Designing a nanobody against a GntR C-terminal domain-containing protein

The target is a bacterial GntR C-terminal domain-containing protein.

Target sequence: MIGLVEPRQGDGTVVCDLSADSLVNPLATMLLRKRELVGELLDVRKMIEPPLAARAATHAAPEEIAYLEAILRRQREKVRSGELAIEEDSEFHYTIARAAKNSVVLKVLDVLMDLLRESRARSLQVEGRLQRSLAGHQRILNAIKRRDAAGAEAAMYQHVEEIEEIVLKKF

Starting nanobody, numbered sequentially along the chain: QVQLVESGGGLVQAGGSLRLSCAASGFTVGNHYMAWYRQAPGKEREWVAAIFPKTGSTKYADSVKGRFTISRDNAKNTVYLQMNSLKPEDTAVYYCYVMRTLEYWGQGTQVTVSA

The predicted pose of the binder on its target:
Amino acid sequence: MIGLVEPRQGDGTVVCDLSADSLVNPLATMLLRKRELVGELLDVRKMIEPPLAARAATHAAPEEIAYLEAILRRQREKVRSGELAIEEDSEFHYTIARAAKNSVVLKVLDVLMDLLRESRARSLQVEGRLQRSLAGHQRILNAIKRRDAAGAEAAMYQHVEEIEEIVLKKF
Amino acid sequence: QVQLVESGGGLVQAGGSLRLSCAASGFTVGNHYMAWYRQAPGKEREWVAAIFPKTGSTKYADSVKGRFTISRDNAKNTVYLQMNSLKPEDTAVYYCYVMRTLEYWGQGTQVTVSA
Repeated sequence: MIGLVEPRQGDGTVVCDLSADSLVNPLATMLLRKRELVGELLDVRKMIEPPLAARAATHAAPEEIAYLEAILRRQREKVRSGELAIEEDSEFHYTIARAAKNSVVLKVLDVLMDLLRESRARSLQVEGRLQRSLAGHQRILNAIKRRDAAGAEAAMYQHVEEIEEIVLKKF
Repeated sequence: QVQLVESGGGLVQAGGSLRLSCAASGFTVGNHYMAWYRQAPGKEREWVAAIFPKTGSTKYADSVKGRFTISRDNAKNTVYLQMNSLKPEDTAVYYCYVMRTLEYWGQGTQVTVSA
């Protein structure tokens, strides 16, 4: 959105201070705000998802662990063929959240991932991002399989932090 | 090159103490999740204790809480496991672990606790 709107006849009018800097600054401010919003959303992921991974390490049924393994196999195959695997990325995180046995958190995570959808799709195209995502998911899954709640928490935190670095540098 | 070298294992009587050391090279210990795992004969490797990056907060398996203490010395780039009130059940090979882009394990050090 650029600058201020000068409405037509009959409409309510909002008049703001206009200058050359005002027109350029609103565009720069909007881009900065978008980057800040994405950063804040990723920060919420760092607050929520690491404890969910810890709970999954404790509570995940063998079937849920096998499902996570299947997701990771599909993700690896898509990475080999050059595909983004965004569905597999989402499914991995949702399955972990589901295994934590808290349905309210699933709804929160769903909203977060939807708000981040474009940023996630763009970041997955960064060279090396897909391989780092695979390595991150593998670390998380390994800790869950070992029933290591502390390790699962640490692995998820590191994973989201790696995503944050990539996403915010693309702005 | 990432390397983890454990030392300090040995034979000790029940009730005794040992301090394990994990000397690290190729990274800074304070910047990464580090942990001790152990593997008793015929059993799967199990998590024992961890120290988180930056904050240095620590977590312990229930079986060792109050008896074991994990710590790090950033100047020596070393992580320690102080093991007190040792029991025969603590007999295992103890492995140092670091989580970076990949996961790295030391070669392990044997701890044997005699009755």

All structures and effects on binding described here are computed predictions, not laboratory measurements.

Trial 1. What happens on mutating the binder's tyrosine 97 to arginine? This CDR3 residue only grazes the target's Arg146.

Result. Predicted affinity falls sharply, and the binder has no reliable placement on the target. A positive charge near Arg146 may be repelled, or the ring may be needed to support the binder's own structure.

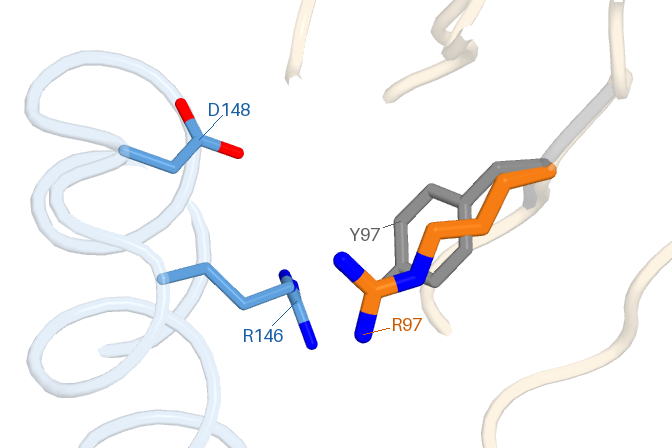
Tyrosine 97 to arginine, overlaid on the earlier pose by target Arg146 and Asp148, with the old side chain gray, the new one orange and target residues blue. Throughout, dashed lines are the polar contacts of just the one model drawn; only those that persist from model to model count as bonds in the text.

Trial 2. How does a neutral replacement beside target Arg146 fare, tyrosine 97 to asparagine?

Result. The modelled interaction again gets much weaker, with no dependable binding position. Since charge cannot explain both losses, the tyrosine's bulk or shape probably matters more than its light contact suggests.

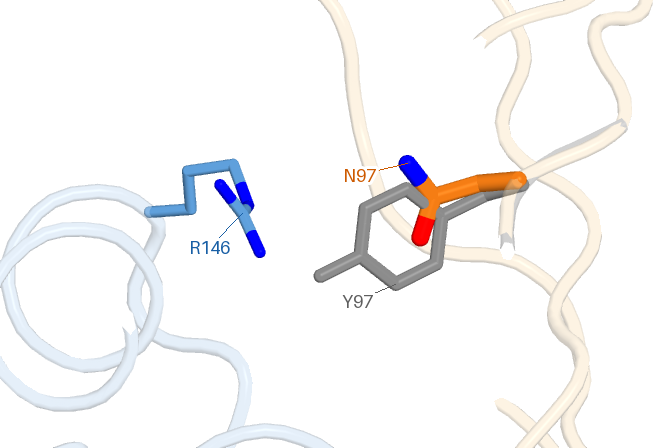
Tyrosine 97 to asparagine, overlaid on the earlier pose by target Arg146.

Trial 3. What about combining tyrosine 33 to tryptophan, phenylalanine 52 to arginine and tyrosine 97 to methionine? In CDR1, Tyr33 lies against target Ala150, Gly151 and Ala154 and hydrogen bonds to the Gly151 backbone. Phe52, in CDR2, also rests on Ala154, while Tyr97 brushes target Arg146.

Result. Predicted affinity falls steeply, and no convincing complex forms. The fit over the target's small residues may be spoiled, though losing Tyr97 could be enough alone.

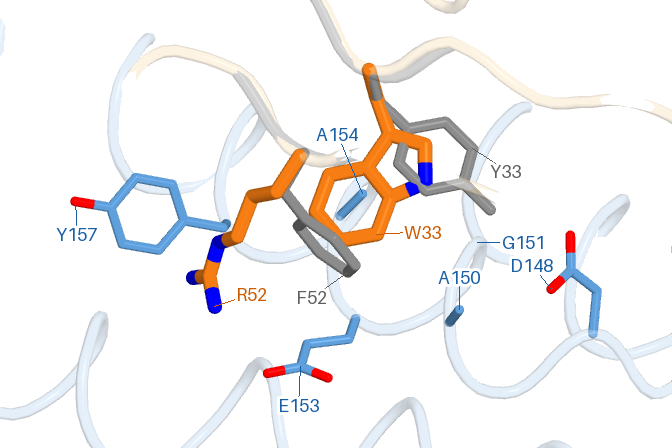
Tyrosine 33 to tryptophan and phenylalanine 52 to arginine, overlaid on the earlier pose by target Ala150, Gly151 and Ala154.

Trial 4. What follows from changing glutamate 103 to asparagine? This CDR3 residue leans on target Arg139, hydrogen bonds to Asn142 and forms a salt bridge with Arg146.

Result. The modelled interaction gets far weaker, leaving the binder's position uncertain. A shorter, neutral side chain cannot make the salt bridge, which probably serves as an anchor.

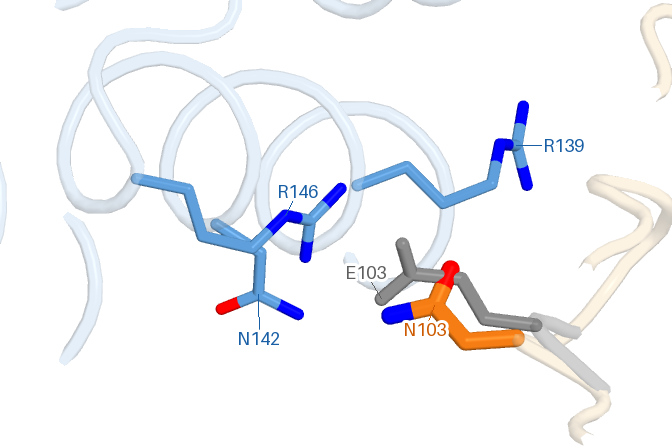
Glutamate 103 to asparagine, overlaid on the earlier pose by target Arg139, Asn142 and Arg146.

Trial 5. In CDR2, Lys59 forms a salt bridge with target Glu153. What does mutating lysine 59 to asparagine do?

Result. There is a large fall in predicted affinity, and the binder cannot be placed with confidence. The lost charge pair is the likeliest cause.

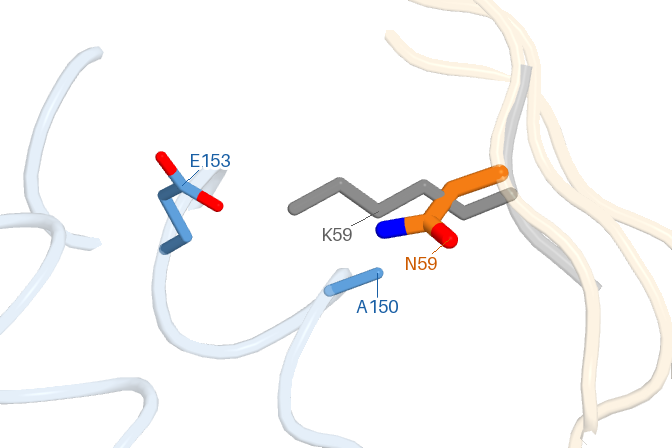
Lysine 59 to asparagine, with target Ala150 and Glu153.

Trial 6. The binder's Phe52 rests on target Ala154. What if its ring grows, by mutating phenylalanine 52 to tryptophan?

Result. Predicted affinity rises, and this variant becomes the current lead. Trp52 itself only skims Ala154, but binder Met99 gains contact with target Gln158, and binder Trp105 with target Arg146. Meanwhile, binder Tyr33 and Trp47 stop pressing on target Gly151 and Asp148, respectively. The larger ring may help by subtly reseating the whole interface.

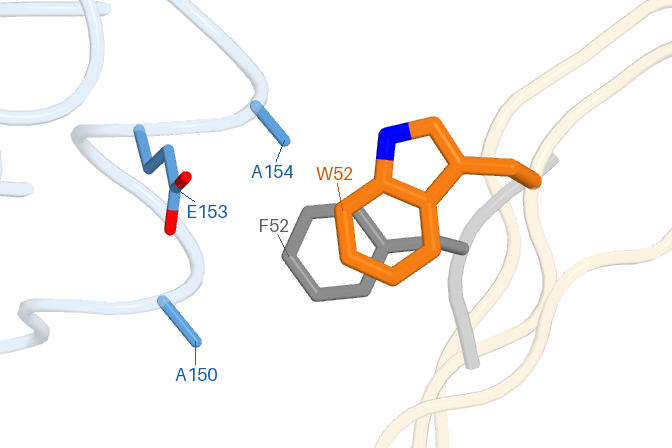
Phenylalanine 52 to tryptophan, with target Ala150, Glu153 and Ala154.

Trial 7. What does a charge reversal in CDR3 bring, arginine 100 to aspartate? In the current lead, Arg100 makes backbone hydrogen bonds to target Arg139 and Gln158.

Result. The modelled interaction gets stronger, so Asp100 joins Trp52 in the current lead. Both backbone bonds persist, and Trp52 now sits more fully on target Ala154. Removing a positive charge near an arginine-rich target helix plausibly eases repulsion.

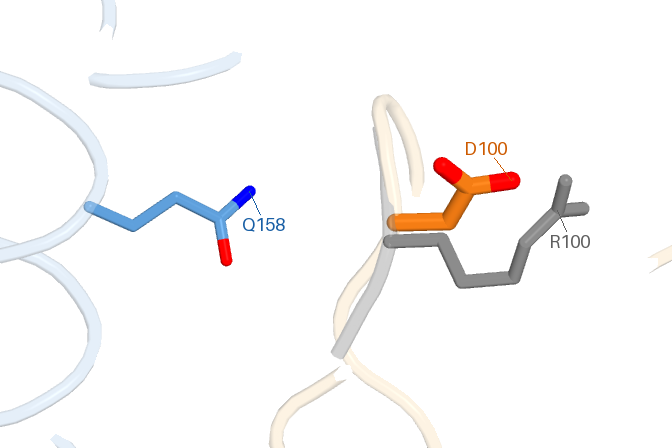
Arginine 100 to aspartate, with target Gln158.

Trial 8. Asp100 holds target Arg139 and Gln158 through backbone bonds. Does mutating aspartate 100 to lysine make a difference?

Result. Predicted affinity falls, although both bonds survive. With lysine and arginine each trailing aspartate, positive charge seems unwelcome here, even without a direct side-chain contact.

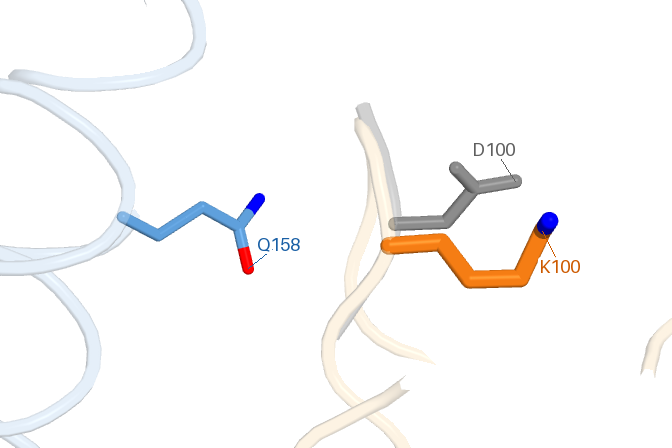
Aspartate 100 to lysine, with target Gln158.

Trial 9. How does the current lead respond to mutating glutamate 103 to arginine? Glu103 still engages target Arg139, Asn142 and Arg146.

Result. The modelled interaction gets much weaker. The binder adopts a different pose, in which Arg103 has no consistent partner. Repulsion from the two target arginines probably disfavors the original arrangement.

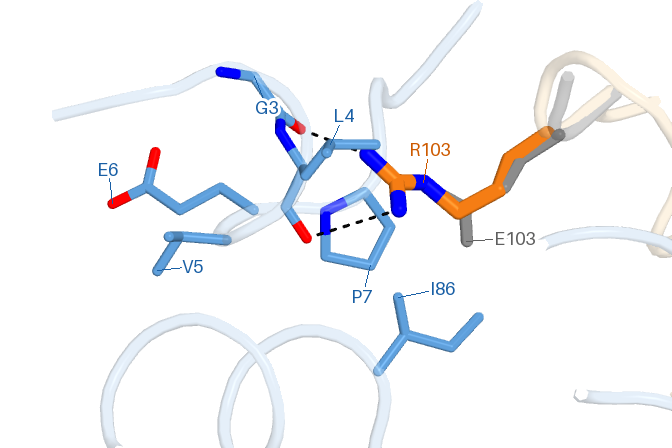
Glutamate 103 to arginine, with the old binder overlaid on the new pose by target Leu4, Val5, Glu6 and Ile86.

Trial 10. What comes of tyrosine 33 to leucine, aspartate 100 to tyrosine and glutamate 103 to aspartate together? Tyr33 now covers target Ala154, Asp100 has backbone bonds to target Arg139 and Gln158, and Glu103 reaches target Arg139, Asn142 and Arg146.

Result. Predicted affinity falls a long way, and no trustworthy pose emerges. Aspartate at 103 keeps the charge but is one carbon shorter and may not reach its partners. Either of the other mutations could also contribute.

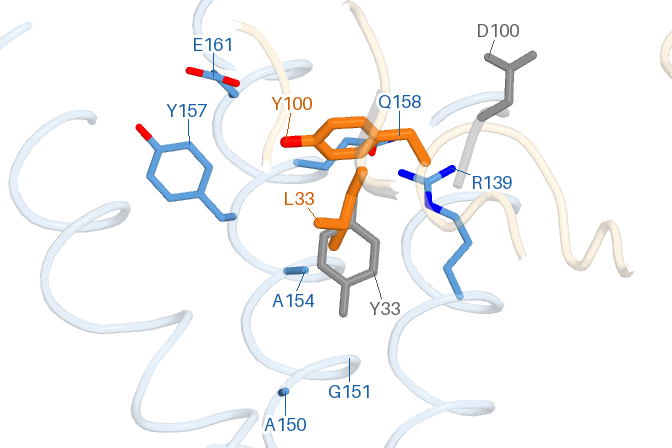
Aspartate 100 to tyrosine and tyrosine 33 to leucine, overlaid on the earlier pose by target Arg139, Ala154 and Gln158.

Trial 11. What if CDR3 takes aspartate 100 to lysine, threonine 101 to isoleucine and glutamate 103 to aspartate? Asp100 and Thr101 both make backbone bonds to target Arg139, and Glu103 pairs with target Arg146.

Result. The modelled interaction gets far weaker, with the binding position unresolved. Lys100 alone costs less in trial 8, so the branched isoleucine, the shortened acid or both probably add to the loss.

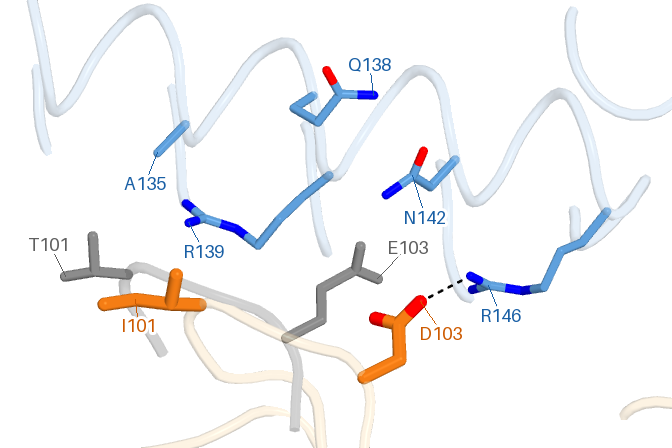
Glutamate 103 to aspartate and threonine 101 to isoleucine, with target Ala135, Arg139, Asn142 and Arg146.

Trial 12. What is the effect of tyrosine 33 to asparagine, tryptophan 52 to histidine and lysine 59 to arginine? The two aromatic residues share target Ala154, while Lys59 pairs with target Glu153.

Result. Predicted affinity falls heavily, and the binder finds no settled position. Smaller, more polar side chains would likely cover the alanine poorly, but their effect cannot be separated from that of Arg59.

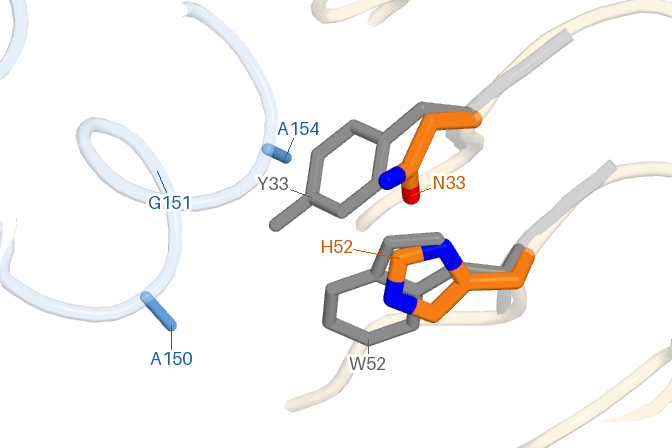
Tryptophan 52 to histidine and tyrosine 33 to asparagine, overlaid on the earlier pose by target Ala150, Gly151 and Ala154.

Trial 13. How do histidine 32 to tyrosine, tryptophan 52 to phenylalanine and aspartate 100 to glycine combine? His32, in CDR1, has no lasting target contact. Trp52 covers target Ala154, and Asp100 makes backbone bonds to target Arg139 and Gln158.

Result. The modelled interaction gets much weaker. Tyr32 finds no partner and Phe52 still meets Ala154, but Gly100 keeps only the Gln158 bond, and binder Met99 loses Ala154. Glycine may loosen CDR3, on top of the reversal of the helpful mutation from trial 6.

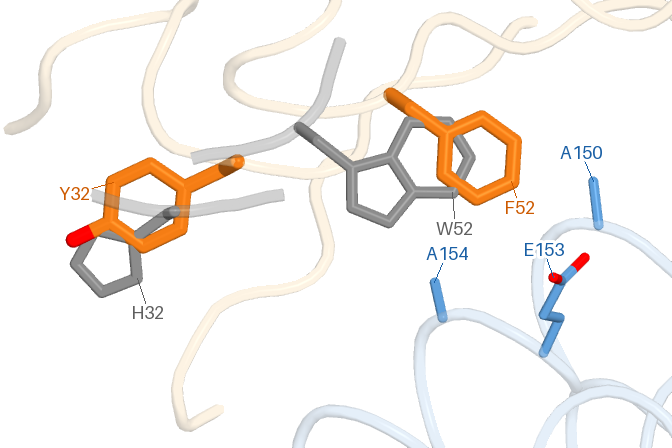
Tryptophan 52 to phenylalanine and histidine 32 to tyrosine, with target Ala150, Glu153 and Ala154.

Trial 14. What happens with methionine 99 to asparagine, threonine 101 to glutamate and glutamate 103 to threonine? In CDR3, Met99 nestles among target Arg139, Ala154, Ala155 and Gln158. Thr101 has a backbone bond to target Arg139, and Glu103 bridges to target Arg146.

Result. Predicted affinity falls sharply, and the binder docks differently. Asn99 touches target Ile86 and makes a backbone bond to Gln125, while Thr103 hydrogen bonds to target Glu87. Glu101 pairs with target Lys34 but also lies against Arg117 and the like-charged Glu118. Removing a hydrophobic anchor and a salt bridge together probably undermines the original site, and the new contacts do not compensate.

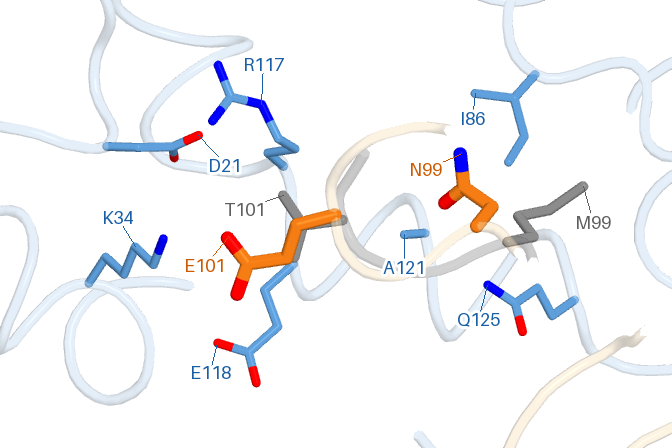
Methionine 99 to asparagine and threonine 101 to glutamate, with the old binder overlaid on the new pose by target Lys34, Ile86, Glu118 and Gln125.

Trial 15. Pro53, in CDR2, makes no regular contact with the target. What does mutating proline 53 to alanine do?

Result. The modelled interaction gets far weaker, and the pose becomes unreliable. Contacts do not explain this. Proline restricts the backbone, so it may hold the loop that presents the neighboring Trp52.

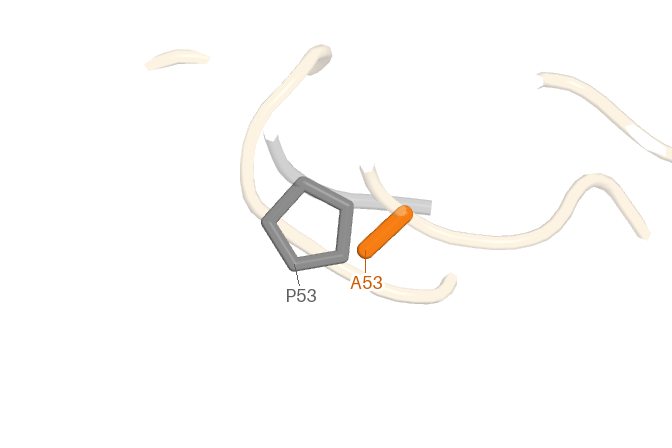
Proline 53 to alanine, with no target residue close enough to draw.

Trial 16. What about tyrosine 33 to arginine, tryptophan 52 to tyrosine and glutamate 103 to aspartate? Tyr33 and Trp52 lie on target Ala154, and Glu103 meets target Arg139, Asn142 and Arg146.

Result. Predicted affinity falls greatly, without a well-defined complex. Arginine may suit the nonpolar patch poorly. Every variant with Asp103 so far fares badly, which casts suspicion on it, although none isolates it.

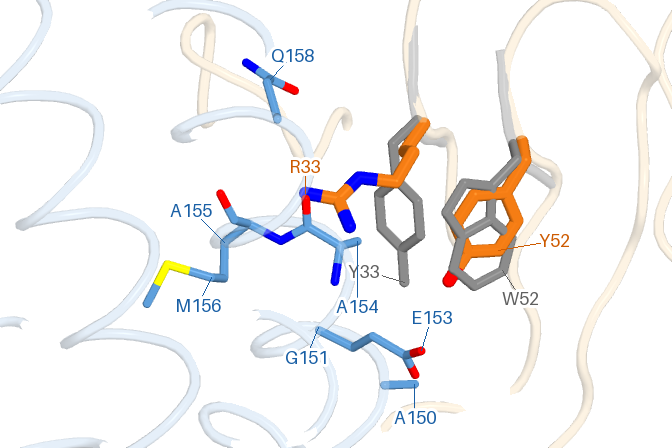
Tyrosine 33 to arginine and tryptophan 52 to tyrosine, overlaid on the earlier pose by target Ala150, Gly151, Ala154 and Gln158.

Trial 17. Where do serine 57 to alanine, aspartate 100 to leucine and threonine 101 to leucine take the design? Ser57, in CDR2, has no stable target partner. Asp100 makes backbone bonds to target Arg139 and Gln158, and Thr101 to target Arg139.

Result. Predicted affinity rises, and all three mutations enter the current lead. Leu101 keeps its backbone bond and adds contact with target Arg132 and Ala135. Leu100 retains only the Gln158 bond, and Ala57 gains no partner. Leucine at 101 suits an alanine and the nonpolar stem of an arginine, a plausible source of the gain, but no single mutation can be credited.

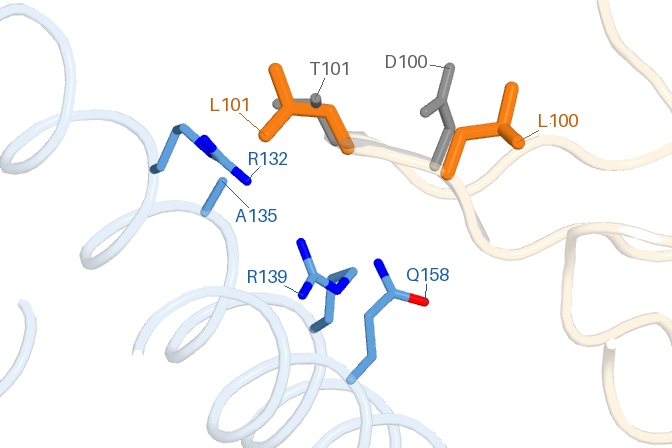
Threonine 101 to leucine and aspartate 100 to leucine, with target Arg132, Ala135, Arg139 and Gln158.

Trial 18. What does trimming a methyl group in CDR2 do, threonine 55 to serine? Thr55 has no persistent contact with the target.

Result. Predicted affinity is essentially unchanged, and the current lead keeps Thr55. Ser55 also lacks a partner, suggesting that the methyl group matters little.

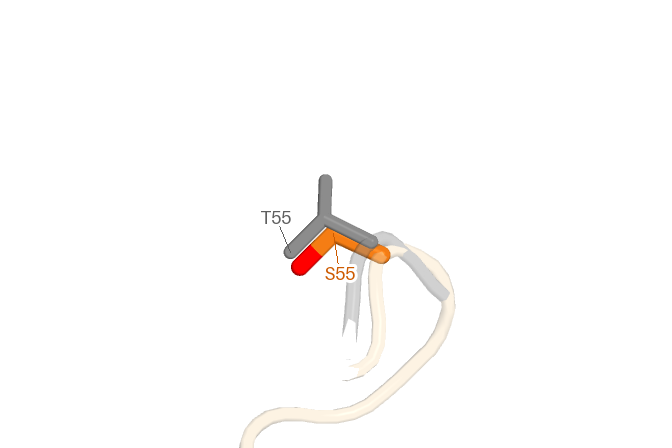
Threonine 55 to serine, with no target residue close enough to draw.

The best design overall comes from trial 17, with a confidently modelled interface and a predicted affinity far above that of the start. It carries phenylalanine 52 to tryptophan, serine 57 to alanine, arginine 100 to leucine and threonine 101 to leucine.

Final sequence: QVQLVESGGGLVQAGGSLRLSCAASGFTVGNHYMAWYRQAPGKEREWVAAIWPKTGATKYADSVKGRFTISRDNAKNTVYLQMNSLKPEDTAVYYCYVMLLLEYWGQGTQVTVSA

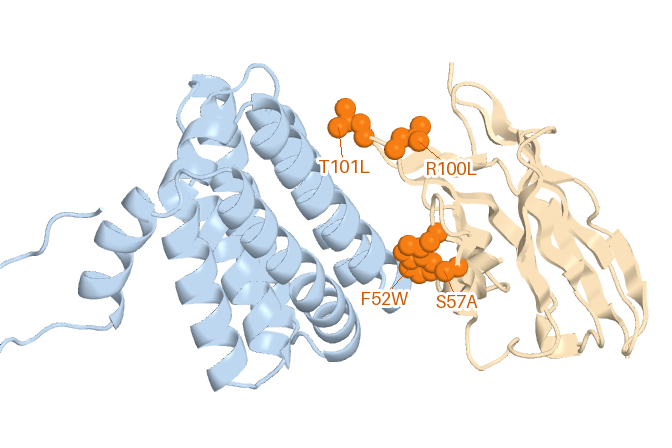
The whole final complex, with the target pale blue, the binder pale orange and side chains that differ from the start as orange spheres.

Against this target, the predictions favor large side chains over the small residues of its helical surface. Binder Tyr33 and Trp52 cover target Ala154, and Met99 fits among target Arg139, Ala154, Ala155 and Gln158. A hydrophobic Leu101 extends the interface to target Arg132 and Ala135. From the framework, Tyr37, Trp47 and Trp105 meet target Asp148, Ala150 and Arg146, respectively, though no trial tests them.

Around this core, the predictions favor complementary charges: glutamate at binder position 103 for target Arg146, and lysine at 59 for target Glu153. Binder position 100 bonds through the backbone and accommodates aspartate or, in the final combination, leucine. The changes to avoid for predicted affinity are positive charge at 100 or 103, loss of either salt bridge, and replacement of the binder's Tyr97 or Pro53, which seem to support the interface while making little or no contact themselves.